Antibody contacts with an HMA domain-containing protein

A tyrosine on a helix is the landmark of this site on the HMA domain-containing protein of Rotaria sp. Silwood2. Aliphatic side chains lie near it, and several glutamates add negative charge. All structures and binding outcomes here are computed, and none has been checked by experiment.

Target sequence: MNEFLSTSINDDTETCFVSITGMTCASCVDSIQRNLSKVEGIHSVSVALLSHKAEIKFNPEYIIPSQIAYLINELGFRAEILDTMDNDVDFIDLHV

Starting antibody Fv: VH: EVQLVESGGGLVKPGGSLRLSCAASGFTFSFSTMHWVRQAPGKGLEWVSSISQDGSDIYYADSVKGRFTISRDNSGNSLFLQMNSLRVEDTAVYYCARLNLFLFKDEPPDSFFNWGQGTLVTVSS VL: QSVLTQTPSASGTPGQRVTISCSGSRSDSRRVQLYWFQQFPGAAPQLLIYRYDQRASGVPARFSGSKSDTSASLAISGLRSEDEAHYYCAALDRSTGVMVFGGGTKVTVL

Folding the sequences together gives this model.
């Protein structure tokens, strides 16, 4: 594959959860998703309006959770990173 | 276009004070950490101080702690360095530097880390 | 007390490849971010490489950065006379906000 440039695209992916207050409608959800999705290193943004939470998948070499929260705050919301000591994200991978 | 313009340099006697300013334009100032970096004549680059995007975290090199104070005014797009108790070894060109927190996909490819042209501080009796 | 060590000089003839090393005590890219700057005489530094190996806007592809466990490197392939400058590595510790510069490498084109 001599034509493929060895561009180092880092596929390292982590997940953080953010509590977001001040979201009053679906357009707020769309605004958060659009603005975060424009940032290099953010792979996905899933916002749950009714539970006031978002799940963000990101590359930690590009962006960190505190910066994600800062950007959400600058959009006019109140964001806090949820405690990652909750081990409910320890997967027992039953599909493998 | 990103611009960083330093001012306030000059000649001062040991023990004196100066206040440096950096006027910023062409980017969202509140999305950037800001830095002062100095270069003595004929020498390498030396980090002096950094301030976070909202001013909540501030850091100093040991050589300047207690004498220099960094600050920023996000409404006025300005960075400052108050330099007190100046010493001959503080003689340098002082650069204002910007580190962009976010790289947005839909913006023109601007530099991620930008420098001003510097302002000369000479401490001499 | 972080220290970045660069060789003080490197040289080559036009068309050659020059490599500059930057070594220090930190290699964790999640904690430490590394930059390369180019500085011409009488001018401010300019960003060349960020995040170890990413070229800044407008930087020619003949400049490349790389990382190993103990060091970072800047390579200049196809050396040109306009590449004669000082090159600095710099590390930002994201956990403390402290920044440190290497001593610089003067590149001479023969």
């Amino acid at each position: 594959m001599n034509e493929f440039l060895s561009t180092s695209i880092n596929d390292d992916t982590e997940t953080c959860f953010v509590s977001i207050t001040g979201m009053t409608c679906a357009s707020c959800v769309d605004s958060i998703q659009r603005n975060l999705s424009k940032v290099e290193g953010i792979h996905s943004v899933s916002v749950a309006l009714l539970s006031h939470k978002a799940e963000i998948k990101f590359n930690p070499e590009y962006i960190i959770p505190s910066q994600i929260a800062y950007l959400i705050n600058e959009l006019g919301f109140r964001a806090e990173i949820l405690d990652t000591m909750d081990n409910d994200v320890d997967f027992i991978d039953l599909h493998v | 276009e990103v611009q960083l313009v330093e001012s306030g340099g000059g000649l001062v006697k040991p023990g004196g004070s100066l206040r440096l300013s950096c006027a910023a334009s062409g980017f969202t100032f509140s999305f950037s950490t800001m830095h002062w970096v100095r270069q003595a004549p004929g020498k390498g680059l030396e980090w002096v101080s950094s301030i976070s995007q909202d001013g909540s975290d501030i850091y100093y090199a040991d050589s300047v702690k207690g004498r220099f104070t960094i600050s920023r005014d996000n409404s006025g797009n300005s960075l400052f360095l108050q330099m007190n108790s100046l010493r001959v070894e503080d003689t340098a060109v002082y650069y204002c530097a910007r580190l962009n927190l976010f790289l947005f996909k839909d913006e023109p490819p601007d530099s991620f880390f930008n420098w001003g042209q510097g302002t000369l501080v000479t401490v001499s009796s | 007390q972080s220290v970045l060590t660069q060789t003080p000089s490197a040289s080559g003839t036009p068309g050659q490849r020059v490599t500059i090393s930057c070594s220090g005590s930190r290699s964790d890219s999640r904690r430490v971010q590394l930059y390369w700057f180019q500085q011409f005489p009488g001018a401010a530094p300019q960003l060349l490489i960020y995040r170890y190996d990413q070229r800044a806007s407008g930087v020619p592809a003949r400049f490349s950065g790389s990382k190993s466990d103990t060091s970072a490197s800047l390579a200049i392939s196809g050396l040109r006379s306009e590449d004669e400058a000082h090159y600095y590595c710099a590390a930002l510790d994201r956990s403390t906000g402290v920044m440190v510069f290497g001593g610089g490498t003067k590149v001479t084109v023969l």

Antibody residues are marked VH or VL, and unmarked residues belong to the target. Numbering is sequential along each chain.

At the start, VH F102 in CDR-H3 lies against V39, I63, Q67, Y70 and L71, while VH L103 and VH K105 pair their backbones with those of E40 and K38. CDR-H1 meets Y70 and E74, and the VL loops reach D12, E14 and the loop around P60.

1. VH K105Y with VL R30I is predicted to impair binding severely. The lysine hydrogen-bonds to the S37 backbone and rests on K38 and E40, while the arginine forms salt bridges with D12 and E14. Removing positive charge beside these acids may be the cause, but the mutant cannot be placed reliably, so its contacts are unknown.

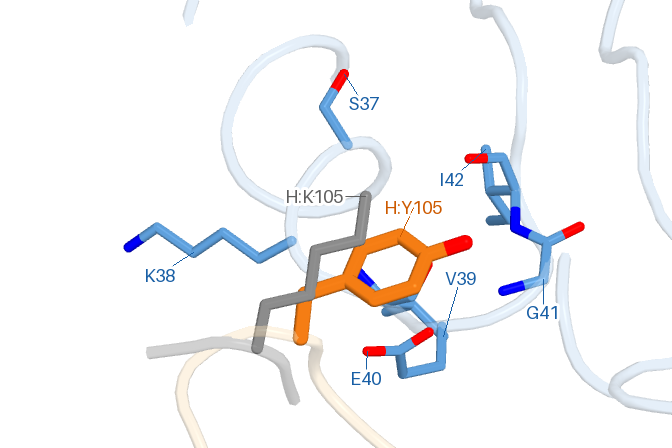
VH K105Y is laid onto the earlier pose near S37, K38 and E40, with the old side chain gray, the new one orange and target residues blue. Dashes in these pictures mark polar contacts in a single prediction; the discussion ignores those that don't recur across predictions.

2. With VH T33S, VH E107L, VH F112L and VH F113Y, predicted affinity decreases. None of these CDR-H1 and CDR-H3 positions touches the target consistently, before or after. Elsewhere, VH D54 meets Y70 and VH K105 bonds to the I42 backbone, while VL R51 loses its bond to the Y62 backbone. These mixed effects do not explain the result.

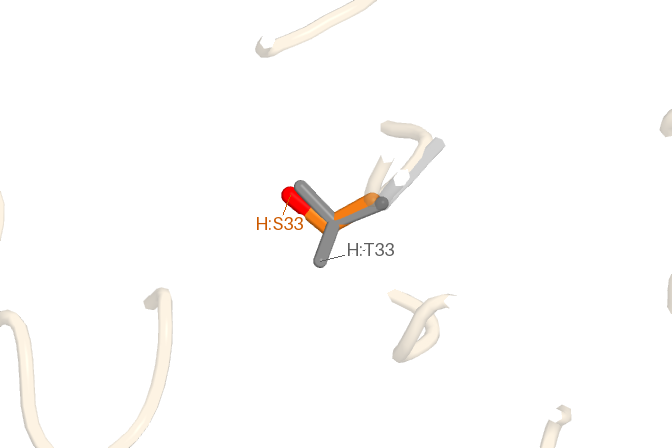
VH T33S is shown, with no target residue near enough to draw.

3. The next mutant combines VH S30R, VH T33I, VH N100L and VL V32I, and the modelled interface improves. In CDR-H1, VH R30 keeps the backbone hydrogen bond to Y70 and replaces serine's hydrogen bond to E74 with a salt bridge. The other changed residues make no lasting contact. As the pose shifts, VH Q53 and VH L101 engage Q67 and VL R94 meets I64, although VH F31 leaves L71 and E74. The charge pair plausibly helps, but its share cannot be separated. This becomes the best design so far.

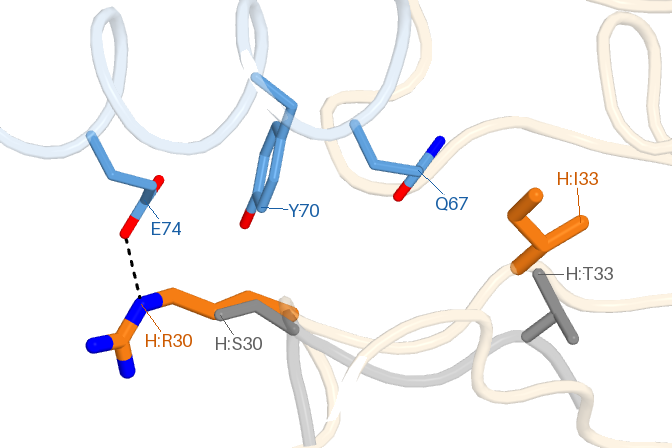
VH S30R and VH T33I appear with Q67, Y70 and E74.

4. VH R30Y and VL S95T decrease predicted affinity sharply. The tyrosine only grazes Y70 and E74, giving up the arginine's backbone hydrogen bond and salt bridge. VL position 95 skims I64 with either side chain, so the lost helix contacts seem the likelier cause.

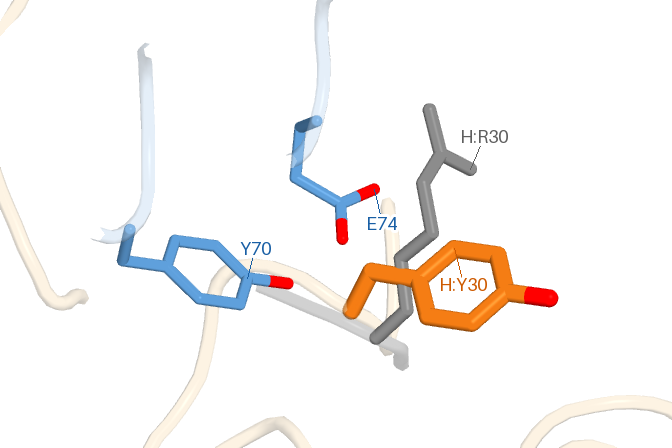
VH R30Y is shown beside Y70 and E74.

5. Under VH L101R and VL R30E, the modelled interface deteriorates badly. No trustworthy pose emerges, leaving only the old contacts to reason from. A charged side chain replaces the leucine lying against Q67, and an acid replaces the arginine paired with E14, where it might be repelled.

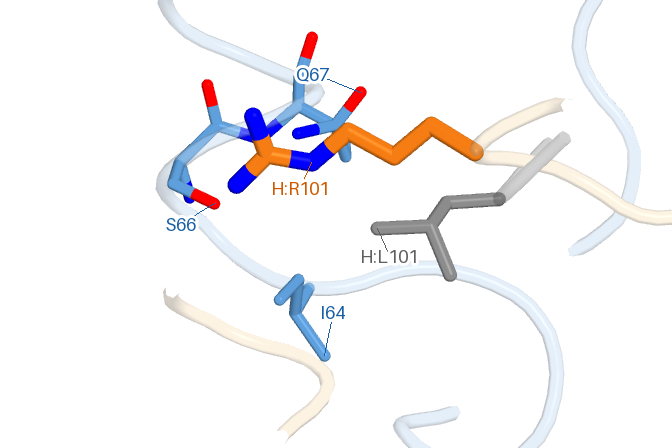
VH L101R is overlaid on the earlier pose near I64, S66 and Q67.

6. Pairing VH F31L with VL R30Q brings a large decrease in predicted affinity. The leucine keeps contact with Y70 and adds E74. The neutral glutamine rests on P60 but cannot preserve the salt bridge to E14. VH F102 also trades Q67 and Y70 for V39, so both lost charge pairing and altered packing may contribute.

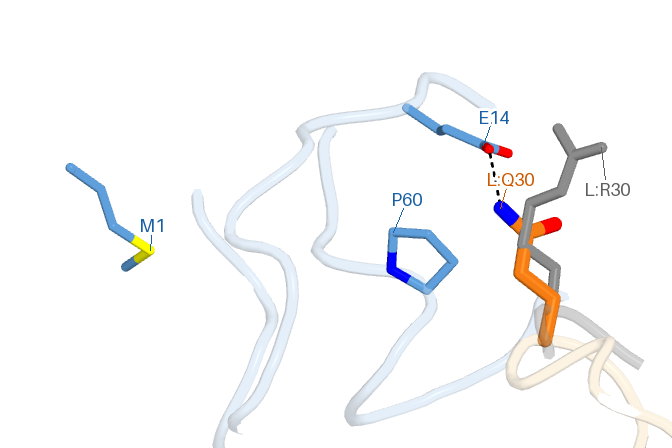
VL R30Q appears with E14 and P60.

7. Together, VH I58T, VH L101A, VH F102W and VH S111R are predicted to impair binding greatly. The tryptophan keeps the phenylalanine's partners and adds V39, and the alanine stays on Q67 and gains a backbone hydrogen bond to it. The other changed positions lack steady contact. However, the pose moves, breaking the bond from VH Q53 to Q67 and parting VL R94 from I64. Local gains may come at the expense of the wider fit.

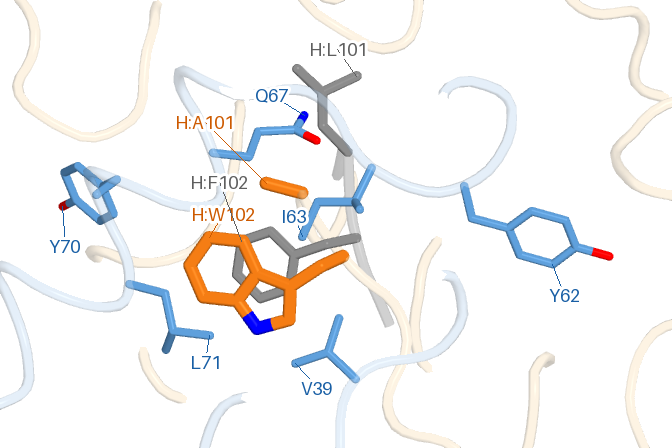
VH F102W and VH L101A are drawn with V39, I63, Q67, Y70 and L71.

8. The mutant with VH R30S, VH F31L, VH F104S and VL I32T has far lower predicted affinity. Its placement is uncertain. The changes remove the charge that pairs with E74, a ring lying on Y70, and the VH F104 ring that covers K38 and V39, which a small polar serine is unlikely to replace. No single change can be blamed.

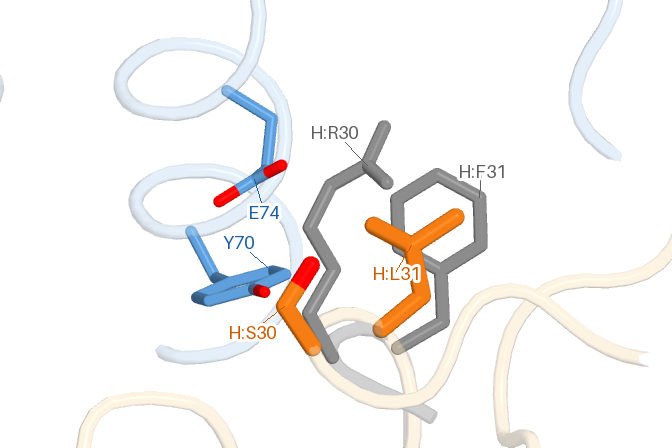
VH R30S and VH F31L are shown with Y70 and E74.

9. VH F112L with VL M99L increases predicted affinity. These CDR-H3 and CDR-L3 positions have no steady target contact in either form. Elsewhere, VH F31 regains E74, VH F102 adds V39, and VL R51 forms a salt bridge with E40. The leucines may act indirectly by adjusting how the loops sit. VH F112L also appears in mutant 2, so it is no guarantee of a gain. Both changes join the best design so far.

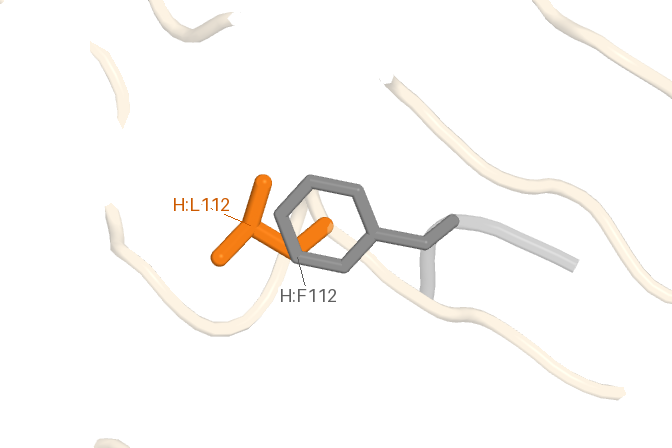
VH F112L is shown, with no target residue within drawing range.

10. The modelled interface deteriorates steeply with VH L101F, VH F102V, VH L103V and VL R30I. In a shifted pose, VH F101 adds I64 and VH V103 retains the backbone bond to E40. The shorter VH V102 holds V39 and L71 but loses I63 and Q67, while VL I30 touches P60 and E61 instead of pairing with E14. Added packing apparently cannot offset these losses.

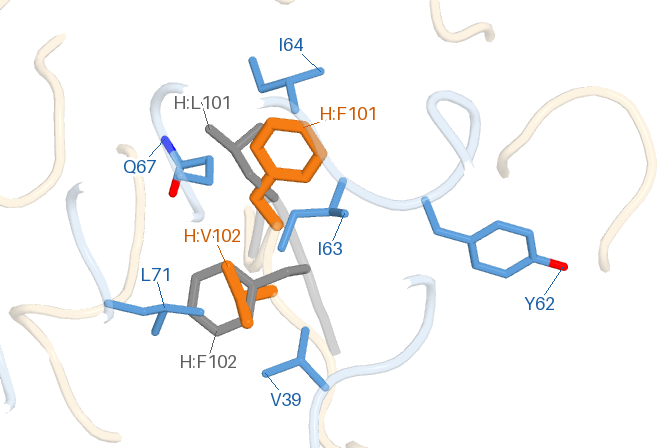
VH F102V and VH L101F appear among V39, I63, I64, Q67 and L71.

11. VH F31L and VL I32T leave predicted affinity about the same. The pose shifts and the leucine merely brushes Y70 and E74, where the ring made fuller contact. VL position 32 still has no steady partner. The ring thus seems dispensable here, which points to VL R30Q as the likelier problem in mutant 6. Neither change is kept.

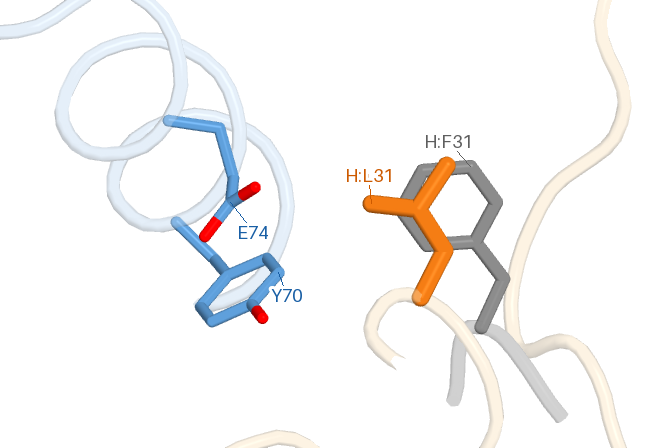
VH F31L is drawn next to Y70 and E74.

12. Combining VH F31Y and VH L101A is predicted to impair binding. The tyrosine hardly reaches Y70 and E74, while the alanine still touches Q67. With the pose displaced, VH F102 leaves Q67 and VL R51 loses its salt bridge to E40. Since mutant 11 tolerates weak contact at VH position 31, these indirect losses may matter more.

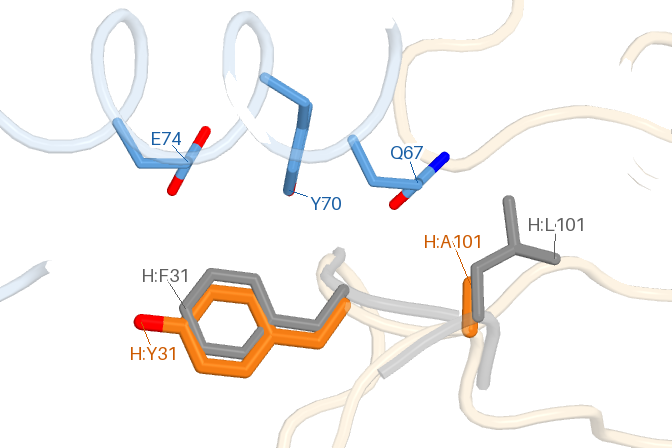
VH L101A and VH F31Y appear with Q67, Y70 and E74, with the old binder laid onto the new pose.

13. Predicted affinity falls a long way with VH L101Y, VH F102G, VL R30Q and VL Y52K. Glycine has no side chain to fill the hydrophobic patch around V39 and I63, and VL Q30 lets go of E14 and P60. VH Y101 adds a backbone bond to Q67, VL K52 grazes E61, and in the shifted pose VL R94 pairs with E14 but releases the P60 backbone. These new contacts appear to be poor compensation.

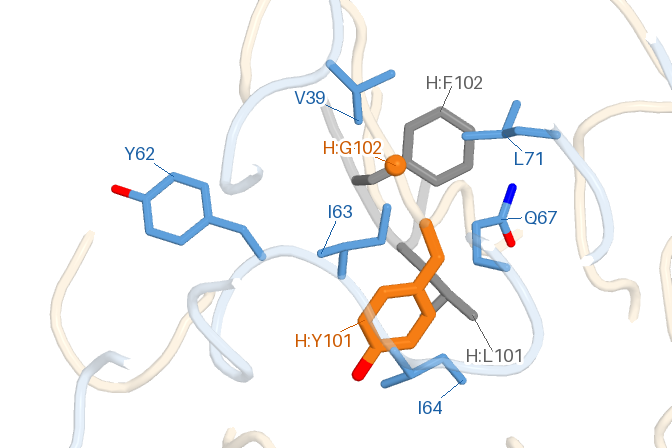
VH F102G and VH L101Y are shown with V39, Y62, I63, Q67 and L71.

14. With VH K105N and VL S29H, the modelled interface deteriorates. The asparagine hydrogen-bonds to the backbones of S37, K38 and E40, but lacks lysine's packing against V39 and E40. VL position 29 makes no stable contact either way. Lysine's length and charge may therefore be worth more than extra hydrogen bonds.

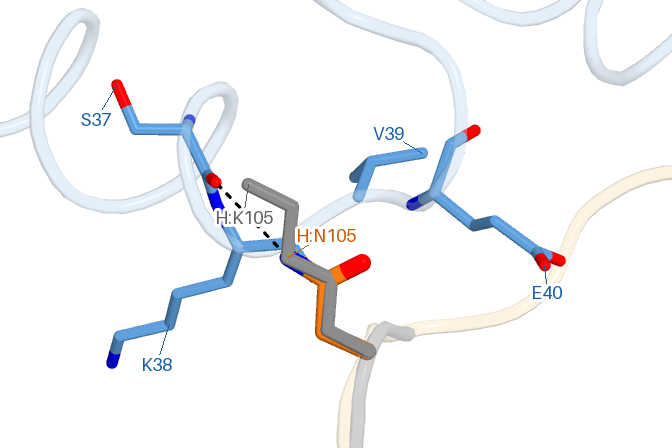
VH K105N is drawn beside S37, K38, V39 and E40.

15. VL S29L plus VL R94I is predicted to impair binding heavily. In CDR-L3, the isoleucine preserves contact with I64, but its nonpolar side chain cannot replace arginine's hydrogen bond to the P60 backbone. VL position 29 remains without a steady partner, making that lost bond the more plausible cause.

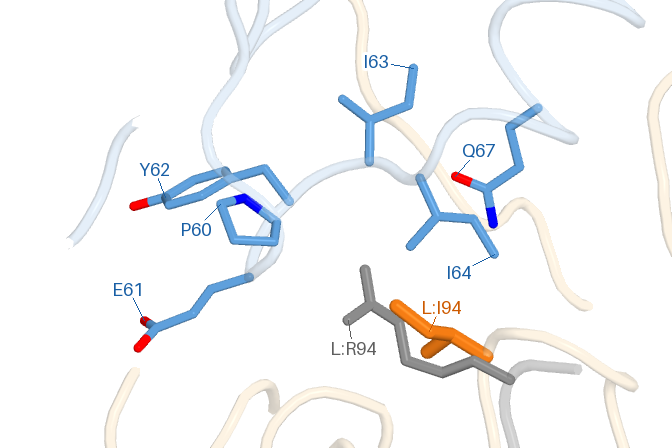
VL R94I appears with P60, E61 and I64.

The best design overall is mutant 9, whose predicted binding is far better than the start's and whose interface is modelled with confidence. It carries VH S30R, VH T33I, VH N100L, VH F112L, VL V32I and VL M99L.

Final sequence: VH: EVQLVESGGGLVKPGGSLRLSCAASGFTFRFSIMHWVRQAPGKGLEWVSSISQDGSDIYYADSVKGRFTISRDNSGNSLFLQMNSLRVEDTAVYYCARLLLFLFKDEPPDSLFNWGQGTLVTVSS VL: QSVLTQTPSASGTPGQRVTISCSGSRSDSRRIQLYWFQQFPGAAPQLLIYRYDQRASGVPARFSGSKSDTSASLAISGLRSEDEAHYYCAALDRSTGVLVFGGGTKVTVL

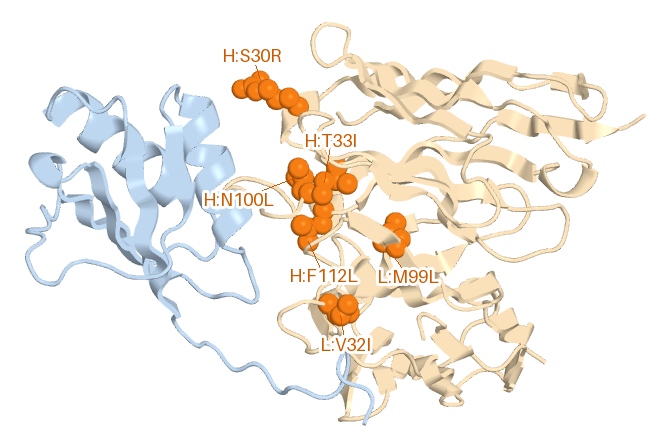
The final complex shows the target in pale blue and the binder in pale orange, with side chains that differ from the start as orange spheres.

The predictions favor a hydrophobic center ringed by positive charge, although every mutant carries several changes, so individual preferences remain inferences. At the center, they favor phenylalanine at VH 102 against V39, I63, Q67 and L71, with VH L101 on Q67 and VH F104 over K38 and V39. VH L103 and the long VH K105 supply backbone pairing. Around the edge, they favor arginines: VH R30 for E74, VL R30 for E14, VL R51 for E40 and VL R94 for the P60 backbone. VH position 31 appears more forgiving. The predictions argue against neutralizing or reversing the edge charges, shrinking or enlarging VH F102, and gaining a local contact at the cost of the surrounding fit.